# Fitting a nanobody to a Fis family transcriptional regulator

A surface that places acidic side chains near hydrophobic ones poses a chemical problem: a binder must cover the nonpolar groups without leaving the charges stripped of both water and partners. Here the surface belongs to a Fis family transcriptional regulator, and the binder is a nanobody. All structures are predictions, and effects on binding are inferred from their computed interface scores rather than measured.

Target sequence: MIAKKARGKMERRLSAALTHACEQAKPQLPGFCWLTHEVDYQRFPESLVVTWVFDTHVNLAQALKGEARHSINDLTAEALADAGVDVSDASRHLDVDSEEDCQREHGGDWQRRLRSKPTRH

Starting nanobody: QWQLVESGGGLVQAGGSLRLSCTASGFTVSDNGMGWYRQTAGNEREWVAFILTSGKLLYADSVKGRFTISRDNAKNTVYLQMNSLKPEDTAVYYCAAQRRGMYPPKQYWGQGTPVTVSS

A model of the two together, with the target as the first chain:
Amino acid sequence: MIAKKARGKMERRLSAALTHACEQAKPQLPGFCWLTHEVDYQRFPESLVVTWVFDTHVNLAQALKGEARHSINDLTAEALADAGVDVSDASRHLDVDSEEDCQREHGGDWQRRLRSKPTRH
Amino acid sequence: QWQLVESGGGLVQAGGSLRLSCTASGFTVSDNGMGWYRQTAGNEREWVAFILTSGKLLYADSVKGRFTISRDNAKNTVYLQMNSLKPEDTAVYYCAAQRRGMYPPKQYWGQGTPVTVSS
Repeated sequence: MIAKKARGKMERRLSAALTHACEQAKPQLPGFCWLTHEVDYQRFPESLVVTWVFDTHVNLAQALKGEARHSINDLTAEALADAGVDVSDASRHLDVDSEEDCQREHGGDWQRRLRSKPTRH
Repeated sequence: QWQLVESGGGLVQAGGSLRLSCTASGFTVSDNGMGWYRQTAGNEREWVAFILTSGKLLYADSVKGRFTISRDNAKNTVYLQMNSLKPEDTAVYYCAAQRRGMYPPKQYWGQGTPVTVSS
């Protein structure tokens, strides 16, 4: 849980760190499209999830097989550390998805798709 | 700055065809996700078709087999070929770009081109 007065500052720090992570990822992750985060500040930092979105299901699967999986984890861990979020395992705070799967399963409605995802671990 | 300009809308009889065009400036259509949405009065915009950055084409079930999305990289333009049009396809059609490599995700929209399908 994080106090109401501090939530705006934390959101700004997360946004800055995730912007940097996104810029670092773009030239090195084939098929990478964008990333976002979701958080409930009443369950902070446990509820914080950073979702990395790839273009196709195939490119997502290839990223998860290769060095890109390590890069996503490291970039997430660095972003959280830069924002001042202390977590023991960044992999519990990240998820991956694809535009293709969202279009197929939710008609491209990312708000609906992101809300339907179970919390990882 | 990123701009999208749609054209090609108009009035057409049911069973007819139209081709919509969307010309981009300030960015390259092949580097980003590109798509078409439509909207009727009082409703949310509805996804129609999309070209992923990989070039893969996706369609809403309501338009499969009737509509074809394509792009011409030399003209920096995306098209929607609409065949076998129905009165239910009447809407304002919007071109959209999903900017690659963004946090938070960012979509850019054209002003829309109206399509009316009369019976």

Numbering runs sequentially along each chain, without an antibody scheme. Each mutant is made from the template, the best design so far, and compared with it. Target residues are identified as such, and all others belong to the nanobody.

## The CDR2 and CDR3 contact patches

The first mutant combines L to R at position 52, S to H at position 54 and Q to H at position 98. In CDR2, L52 rests against target D55 and E99, and the S54 backbone hydrogen-bonds to that aspartate. In CDR3, Q98 meets target W34. Predicted affinity decreases sharply. No reliable binding arrangement emerges, and the three effects cannot be separated.

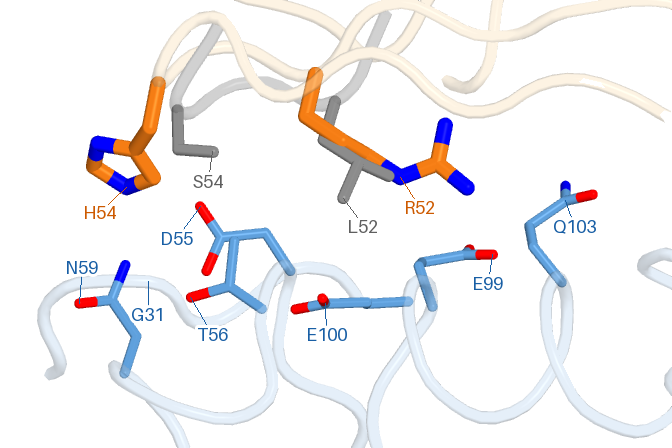
L to R at position 52 and S to H at position 54 near target D55 and E99, with old side chains gray, new ones orange and target residues blue. Here and below, any dashes link polar atoms that lie close in one sampled model; some don't hold up in repeat predictions, and the text doesn't count them.

Next come F to N at position 50, R to W at position 100 and Y to H at position 103. F50 in CDR2 has no steady partner. In CDR3, R100 hydrogen-bonds to the backbone of target K26 and F32, while Y103 hydrogen-bonds to target S15 and H37 and nestles among target L18, T19, C22, L35 and T36. The mutant is far inferior by the score. Its placement is uncertain, possibly because two well-connected side chains go at once.

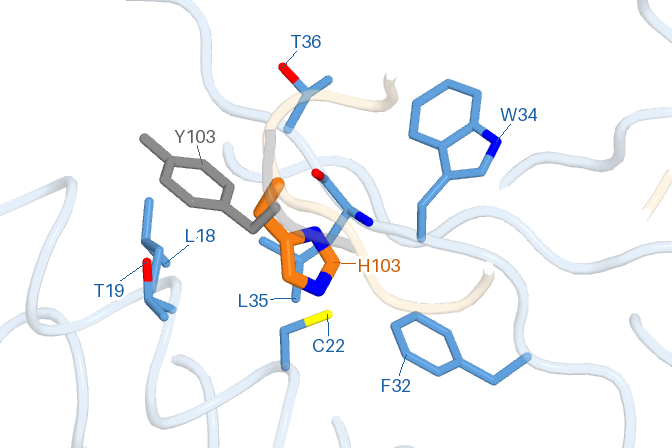
Y to H at position 103, overlaid on the template's pose near target L18, C22 and L35.

Another mutant carries F to Q at position 50, K to W at position 56 and M to F at position 102. Unlike the unengaged F50, K56 in CDR2 touches target T56 and forms a salt bridge with target E100. M102 in CDR3 shares a backbone hydrogen bond with target L35. The set is predicted to be very harmful. No dependable complex results, and the loss of the lysine's charge may contribute.

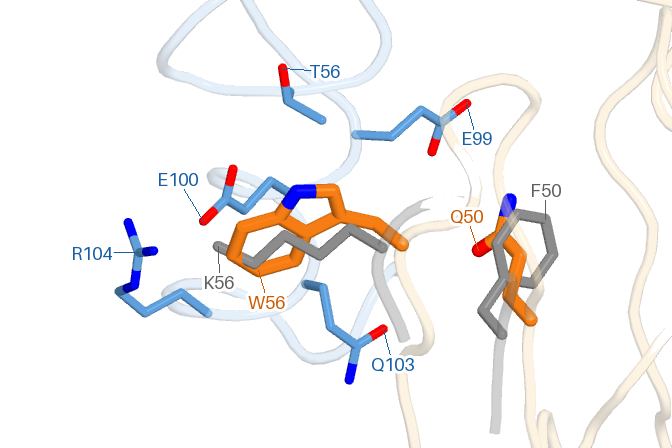
K to W at position 56 and F to Q at position 50 near target E100 and Q103.

F to Q at position 50 now replaces the unengaged phenylalanine alone. It is predicted to be harmless, though no improvement, and is not kept. Q50 gains a hydrogen bond to target Q103, perhaps offset by losses elsewhere, including hydrogen bonds to target L35 and S15. The preceding result therefore seems to involve position 56, position 102 or both.

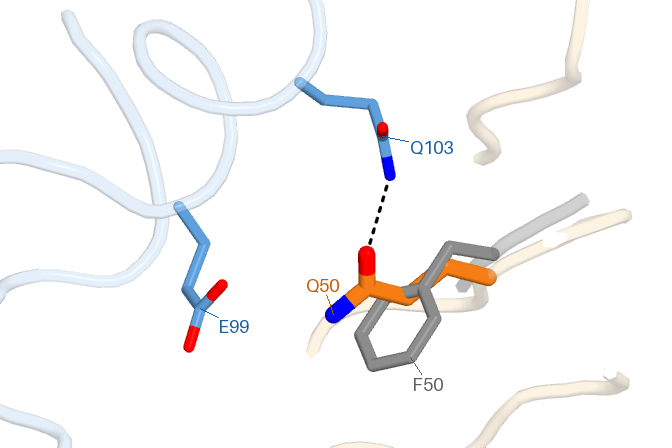
F to Q at position 50 beside target E99 and Q103.

L to D at position 58 accompanies R to Y at position 100 and Y to F at position 103. L58 in CDR2 lies against target E100 and Q103, while R100 and Y103 make the CDR3 contacts already described. Predicted affinity decreases greatly, and the nanobody cannot be placed with confidence. An aspartate could repel target E100, and phenylalanine lacks tyrosine's hydrogen-bonding hydroxyl, but neither effect is isolated.

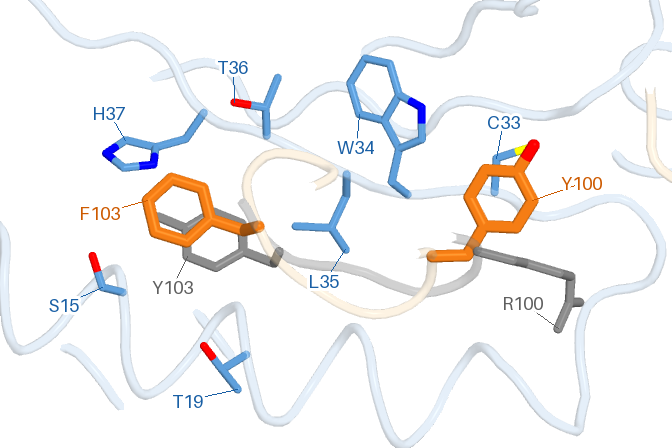
Y to F at position 103 and R to Y at position 100, overlaid on the template's pose near target S15, W34 and H37.

L to E at position 52 changes only the leucine that rests on target D55 and E99. By the score, this mutant is far inferior. It has no convincing docked structure, probably because a carboxylate is poorly suited to a spot beside two other acids.

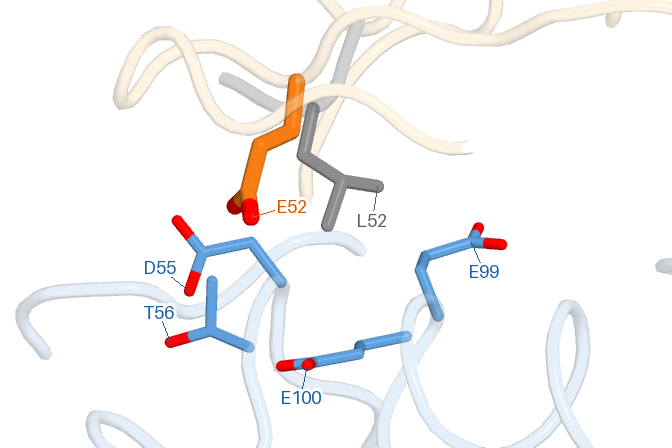
L to E at position 52, overlaid on the template's pose near target D55 and E99.

T to R at position 53 alters a CDR2 residue that only grazes target D55. Predicted affinity increases, and the mutant becomes the template. R53 still only grazes the aspartate. F50 now meets target Q103, while the backbone hydrogen bonds of S54 and M102 and the contact of K56 with target T56 disappear. Longer-range attraction to the acidic patch is plausible, but the contacts do not clearly explain the gain.

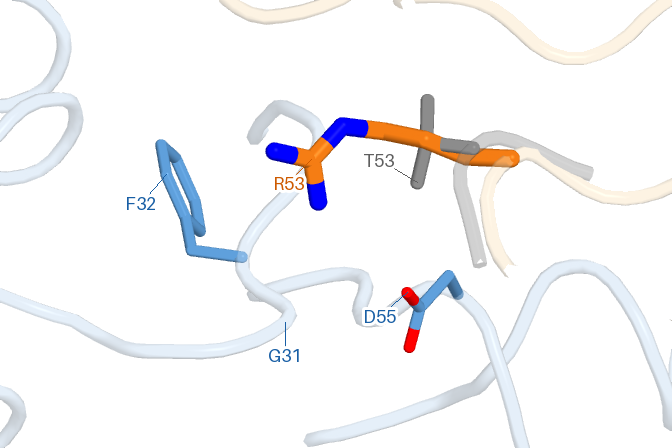
T to R at position 53 near target G31, F32 and D55.

## The target strand and the neighboring helix

The next edits are K to W at position 56, Y to N at position 103 and P to S at position 105. K56 pairs with target E100, Y103 retains most of its packing and its bond to target H37, and P105 in CDR3 lies on target W34 and T36. The combination is predicted to be strongly harmful. No trustworthy arrangement remains, perhaps because both loops give up contacts.

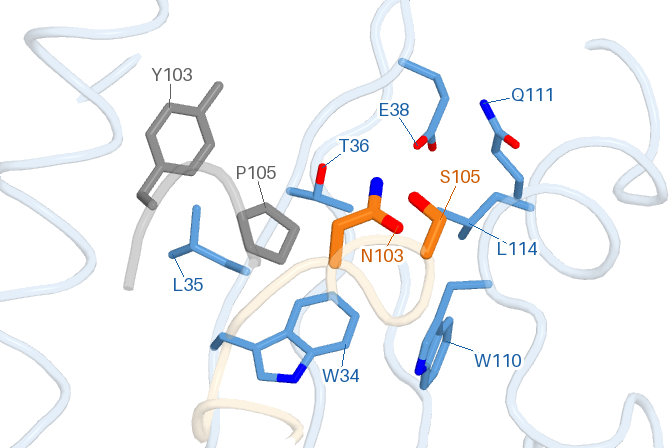
Y to N at position 103 and P to S at position 105, overlaid on the template's pose near target W34 and T36.

R to I at position 53, K to L at position 56 and Y to L at position 103 replace, respectively, the light contact with target D55, the salt-bridging lysine and the extensively packed tyrosine. The mutant is inferior by the score. I53 has no steady partner, L56 touches target T56 and E100, and L103 merely brushes target W34 and L35. New contacts elsewhere with target G107 and W110 apparently fail to repay the lost charge pairing and packing.

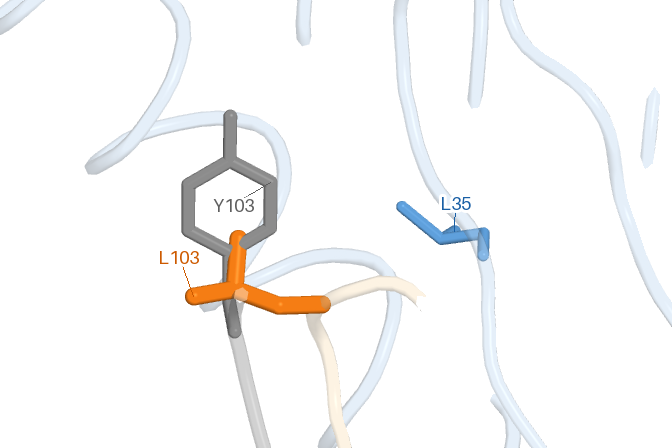
Y to L at position 103 near target L35, with the template overlaid on the new pose.

Another combination is L to Q at position 58, R to W at position 100 and Y to L at position 103. L58 covers target E100 and Q103, R100 reaches target K26, F32 and C33, and Y103 sits among target L18, C22 and their neighbors. A large decrease in predicted affinity follows. Without a reliable structure, the cause stays unresolved.

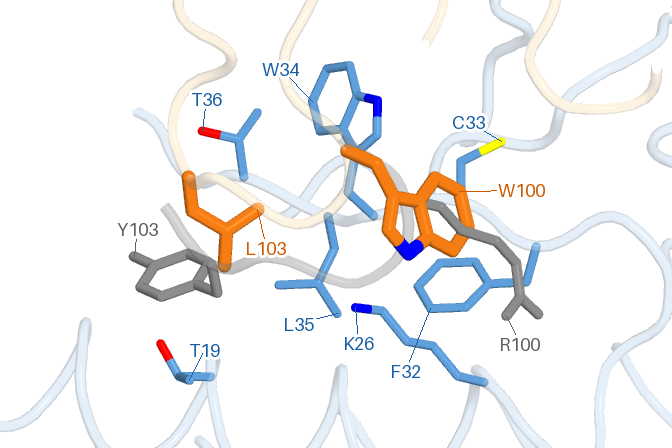
Y to L at position 103 and R to W at position 100 near target K26, F32 and L35.

R to Y at position 100, made alone, replaces the arginine that hydrogen-bonds to the backbone of target K26 and F32. The edit is predicted to be harmful. Y100 lies against target C33 and W34, and R53 picks up a bond to the target F32 backbone. In this arrangement, ring packing seems an incomplete substitute for the arginine's hydrogen bonds.

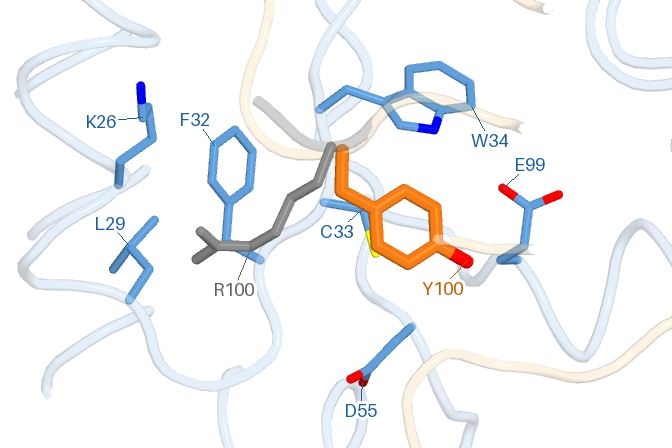
R to Y at position 100 among target K26, F32, C33 and W34.

L to P at position 57 changes a CDR2 residue with no persistent target contact. Predicted affinity is essentially unchanged, and the template stays. Proline finds no partner either, and the backbone presumably tolerates its ring.

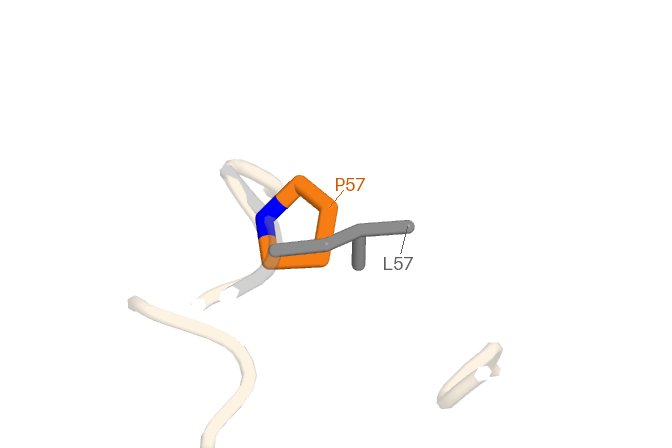
L to P at position 57, with no target residue close enough to draw.

F to Y at position 50 joins R to K at position 100 and M to F at position 102. F50 touches target Q103, R100 holds the target backbone, and M102 skims target C22 and C33 through L35. The mutant is about level by the score and is not kept. Y50 preserves the packing, but K100 and F102 have no steady partners. The nanobody shifts, and framework Y37 and W47 hydrogen-bond to the backbone of target G107 and Q103, respectively, which may offset the CDR3 losses.

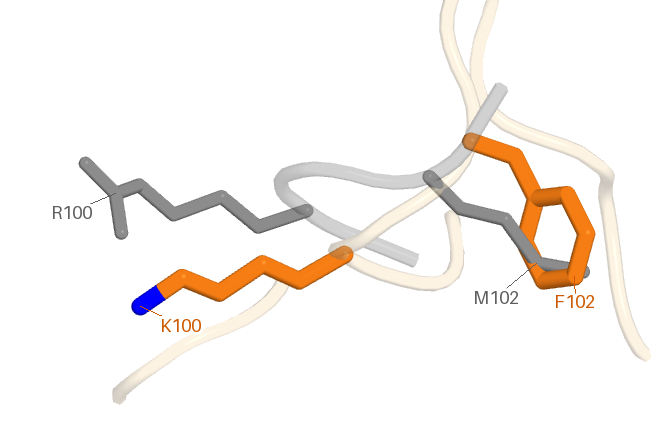
R to K at position 100 and M to F at position 102, with the template overlaid on the new pose.

The following mutant has S to I at position 54, Y to T at position 103 and K to E at position 106. S54 lightly touches target D55 and T56, Y103 is extensively packed, and K106 in CDR3 has no steady partner. This mutant is superior by the score and becomes the template.

I54 now presses on target D55 and T56, T103 meets target W34, and E106 remains free. The nanobody shifts here too, gaining the same framework hydrogen bonds while R100 loses its bonds and Q98 leaves target W34. The tyrosine thus appears dispensable in this arrangement, although no single edit can take the credit.

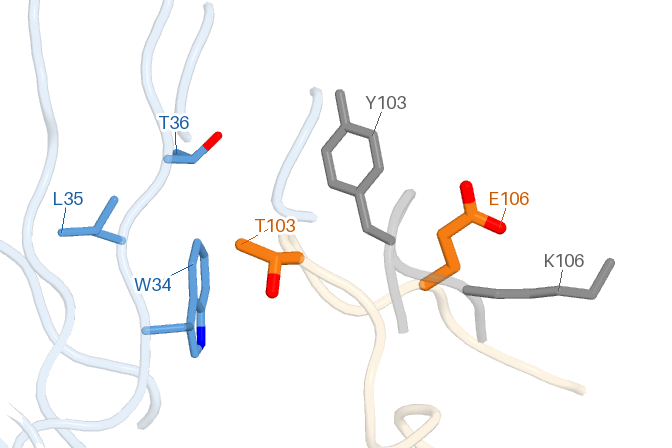
Y to T at position 103 and K to E at position 106, shown with target W34, L35 and T36 and the template overlaid on the new pose.

## CDR2 and the acidic patch

F to E at position 50, I to V at position 54 and Y to F at position 59 all fall in CDR2. F50 contacts target Q103, I54 covers target D55 and T56, and Y59 grazes target R104. Together the edits are predicted to be very harmful. The complex is poorly defined, and added negative charge near the target's acids is one possible cause.

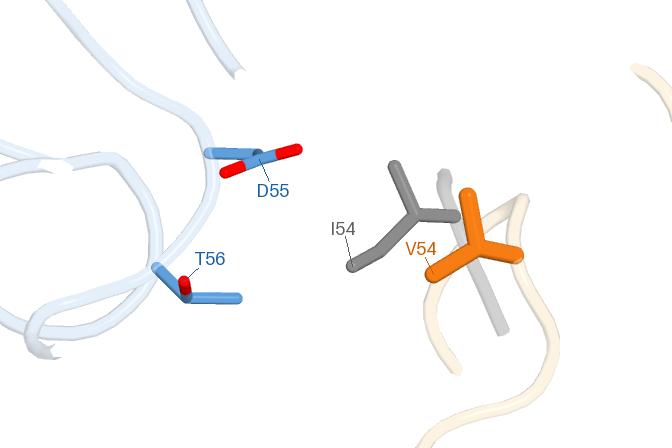
I to V at position 54, overlaid on the template's pose beside target D55 and T56.

F to Y at position 50 and I to V at position 54 are next combined with L to K at position 52. F50 and I54 have the contacts just described, and L52 lies on target E99 and E100. Predicted affinity decreases steeply, with no credible placement. Every mutant with a charge at position 52 fares badly, suggesting that leucine's fit matters more than charge pairing. However, V54 is shared with the preceding mutant and may also contribute.

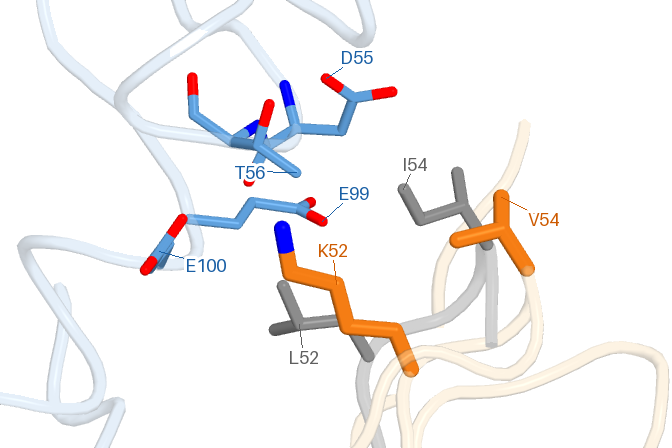
L to K at position 52 and I to V at position 54, overlaid on the template's pose near target D55, T56, E99 and E100.

L to Y at position 58 alone replaces the leucine against target E100 and Q103. The result is far inferior by the score and cannot be docked reliably. The ring may be too bulky. Since the mutants containing D58 or Q58 also fare poorly, this spot seems to prefer a medium-sized nonpolar side chain.

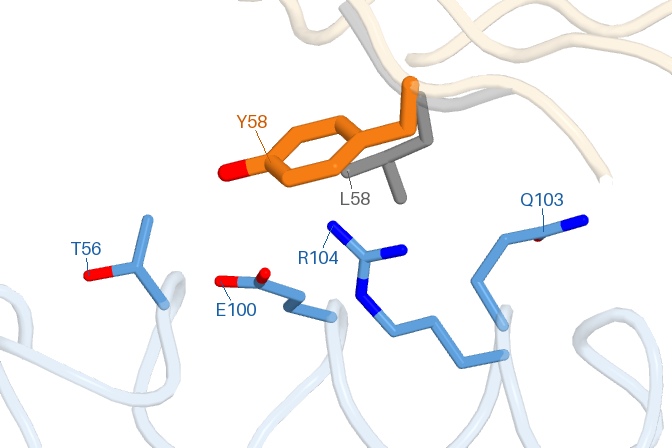
L to Y at position 58, overlaid on the template's pose near target E100, Q103 and R104.

## CDR3 and the target tryptophans

Within CDR3, R to Y at position 100 is combined with T to L at position 103 and Q to L at position 107. R100 now lacks a steady partner, T103 touches target W34, and Q107 hydrogen-bonds to the backbone of target G107. The set is predicted to be helpful and is carried forward.

Y100 lies against target W34 and hydrogen-bonds to target E99. L103 also meets that tryptophan, L107 only brushes target G107 and G108, and P104 gains contact with target L114. Both Y100 and L103 appear earlier in inferior mutants. A likely difference is that the shifted template no longer has the original R100 and Y103 contacts to lose, though the three edits are not separated here.

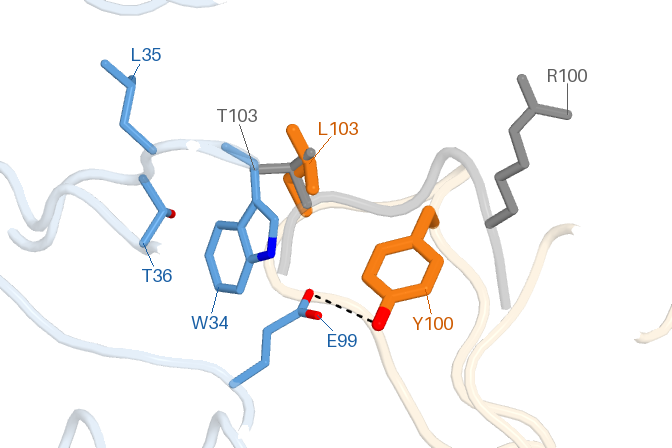
T to L at position 103 and R to Y at position 100 near target W34 and E99.

## The whole interface

This last mutant is the best design overall and is far superior to the start by the score. It differs from the starting nanobody in carrying R53, I54, Y100, L103, E106 and L107, and its interface is predicted with confidence.

Final nanobody: QWQLVESGGGLVQAGGSLRLSCTASGFTVSDNGMGWYRQTAGNEREWVAFILRIGKLLYADSVKGRFTISRDNAKNTVYLQMNSLKPEDTAVYYCAAQRYGMLPPELYWGQGTPVTVSS

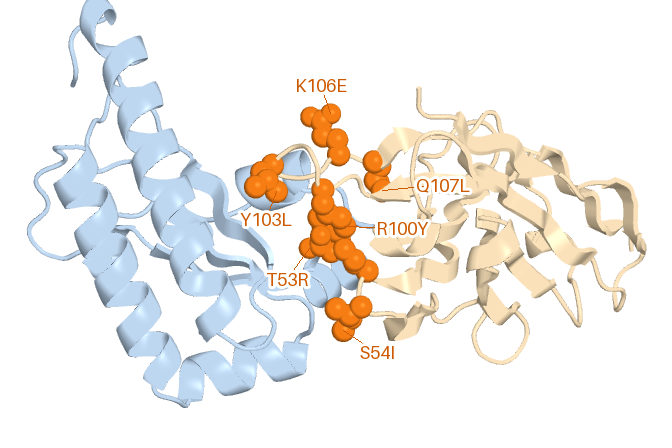
The whole final complex, with the target pale blue, the nanobody pale orange and side chains that differ from the start as orange spheres.

The predictions favor a binder that packs nonpolar side chains even against the polar part of this target. F50, L52, I54 and L58 cover target D55, T56, E99, E100 and Q103. Positive charge suits particular places: K56 forms a salt bridge with target E100, and R53 is the only edit predicted to help on its own.

In CDR3, the favored design surrounds target W34 with Y100, L103, P104 and P105. The tyrosine also hydrogen-bonds to target E99, and the prolines reach target W110. The framework contributes too, with aromatic Y37 and W47 hydrogen-bonding around target Q103 and G107, and acidic E44 pairing with target R112.

The predictions disfavor replacing leucine with glutamate at position 52 or tyrosine at position 58. With less certainty, because the edits come in groups, they also argue against positive charge at 52, polar residues at 58 and loss of the lysine at 56. At positions 100 and 103, the favored side chain appears to depend on how the nanobody sits, so those choices need revisiting whenever it shifts.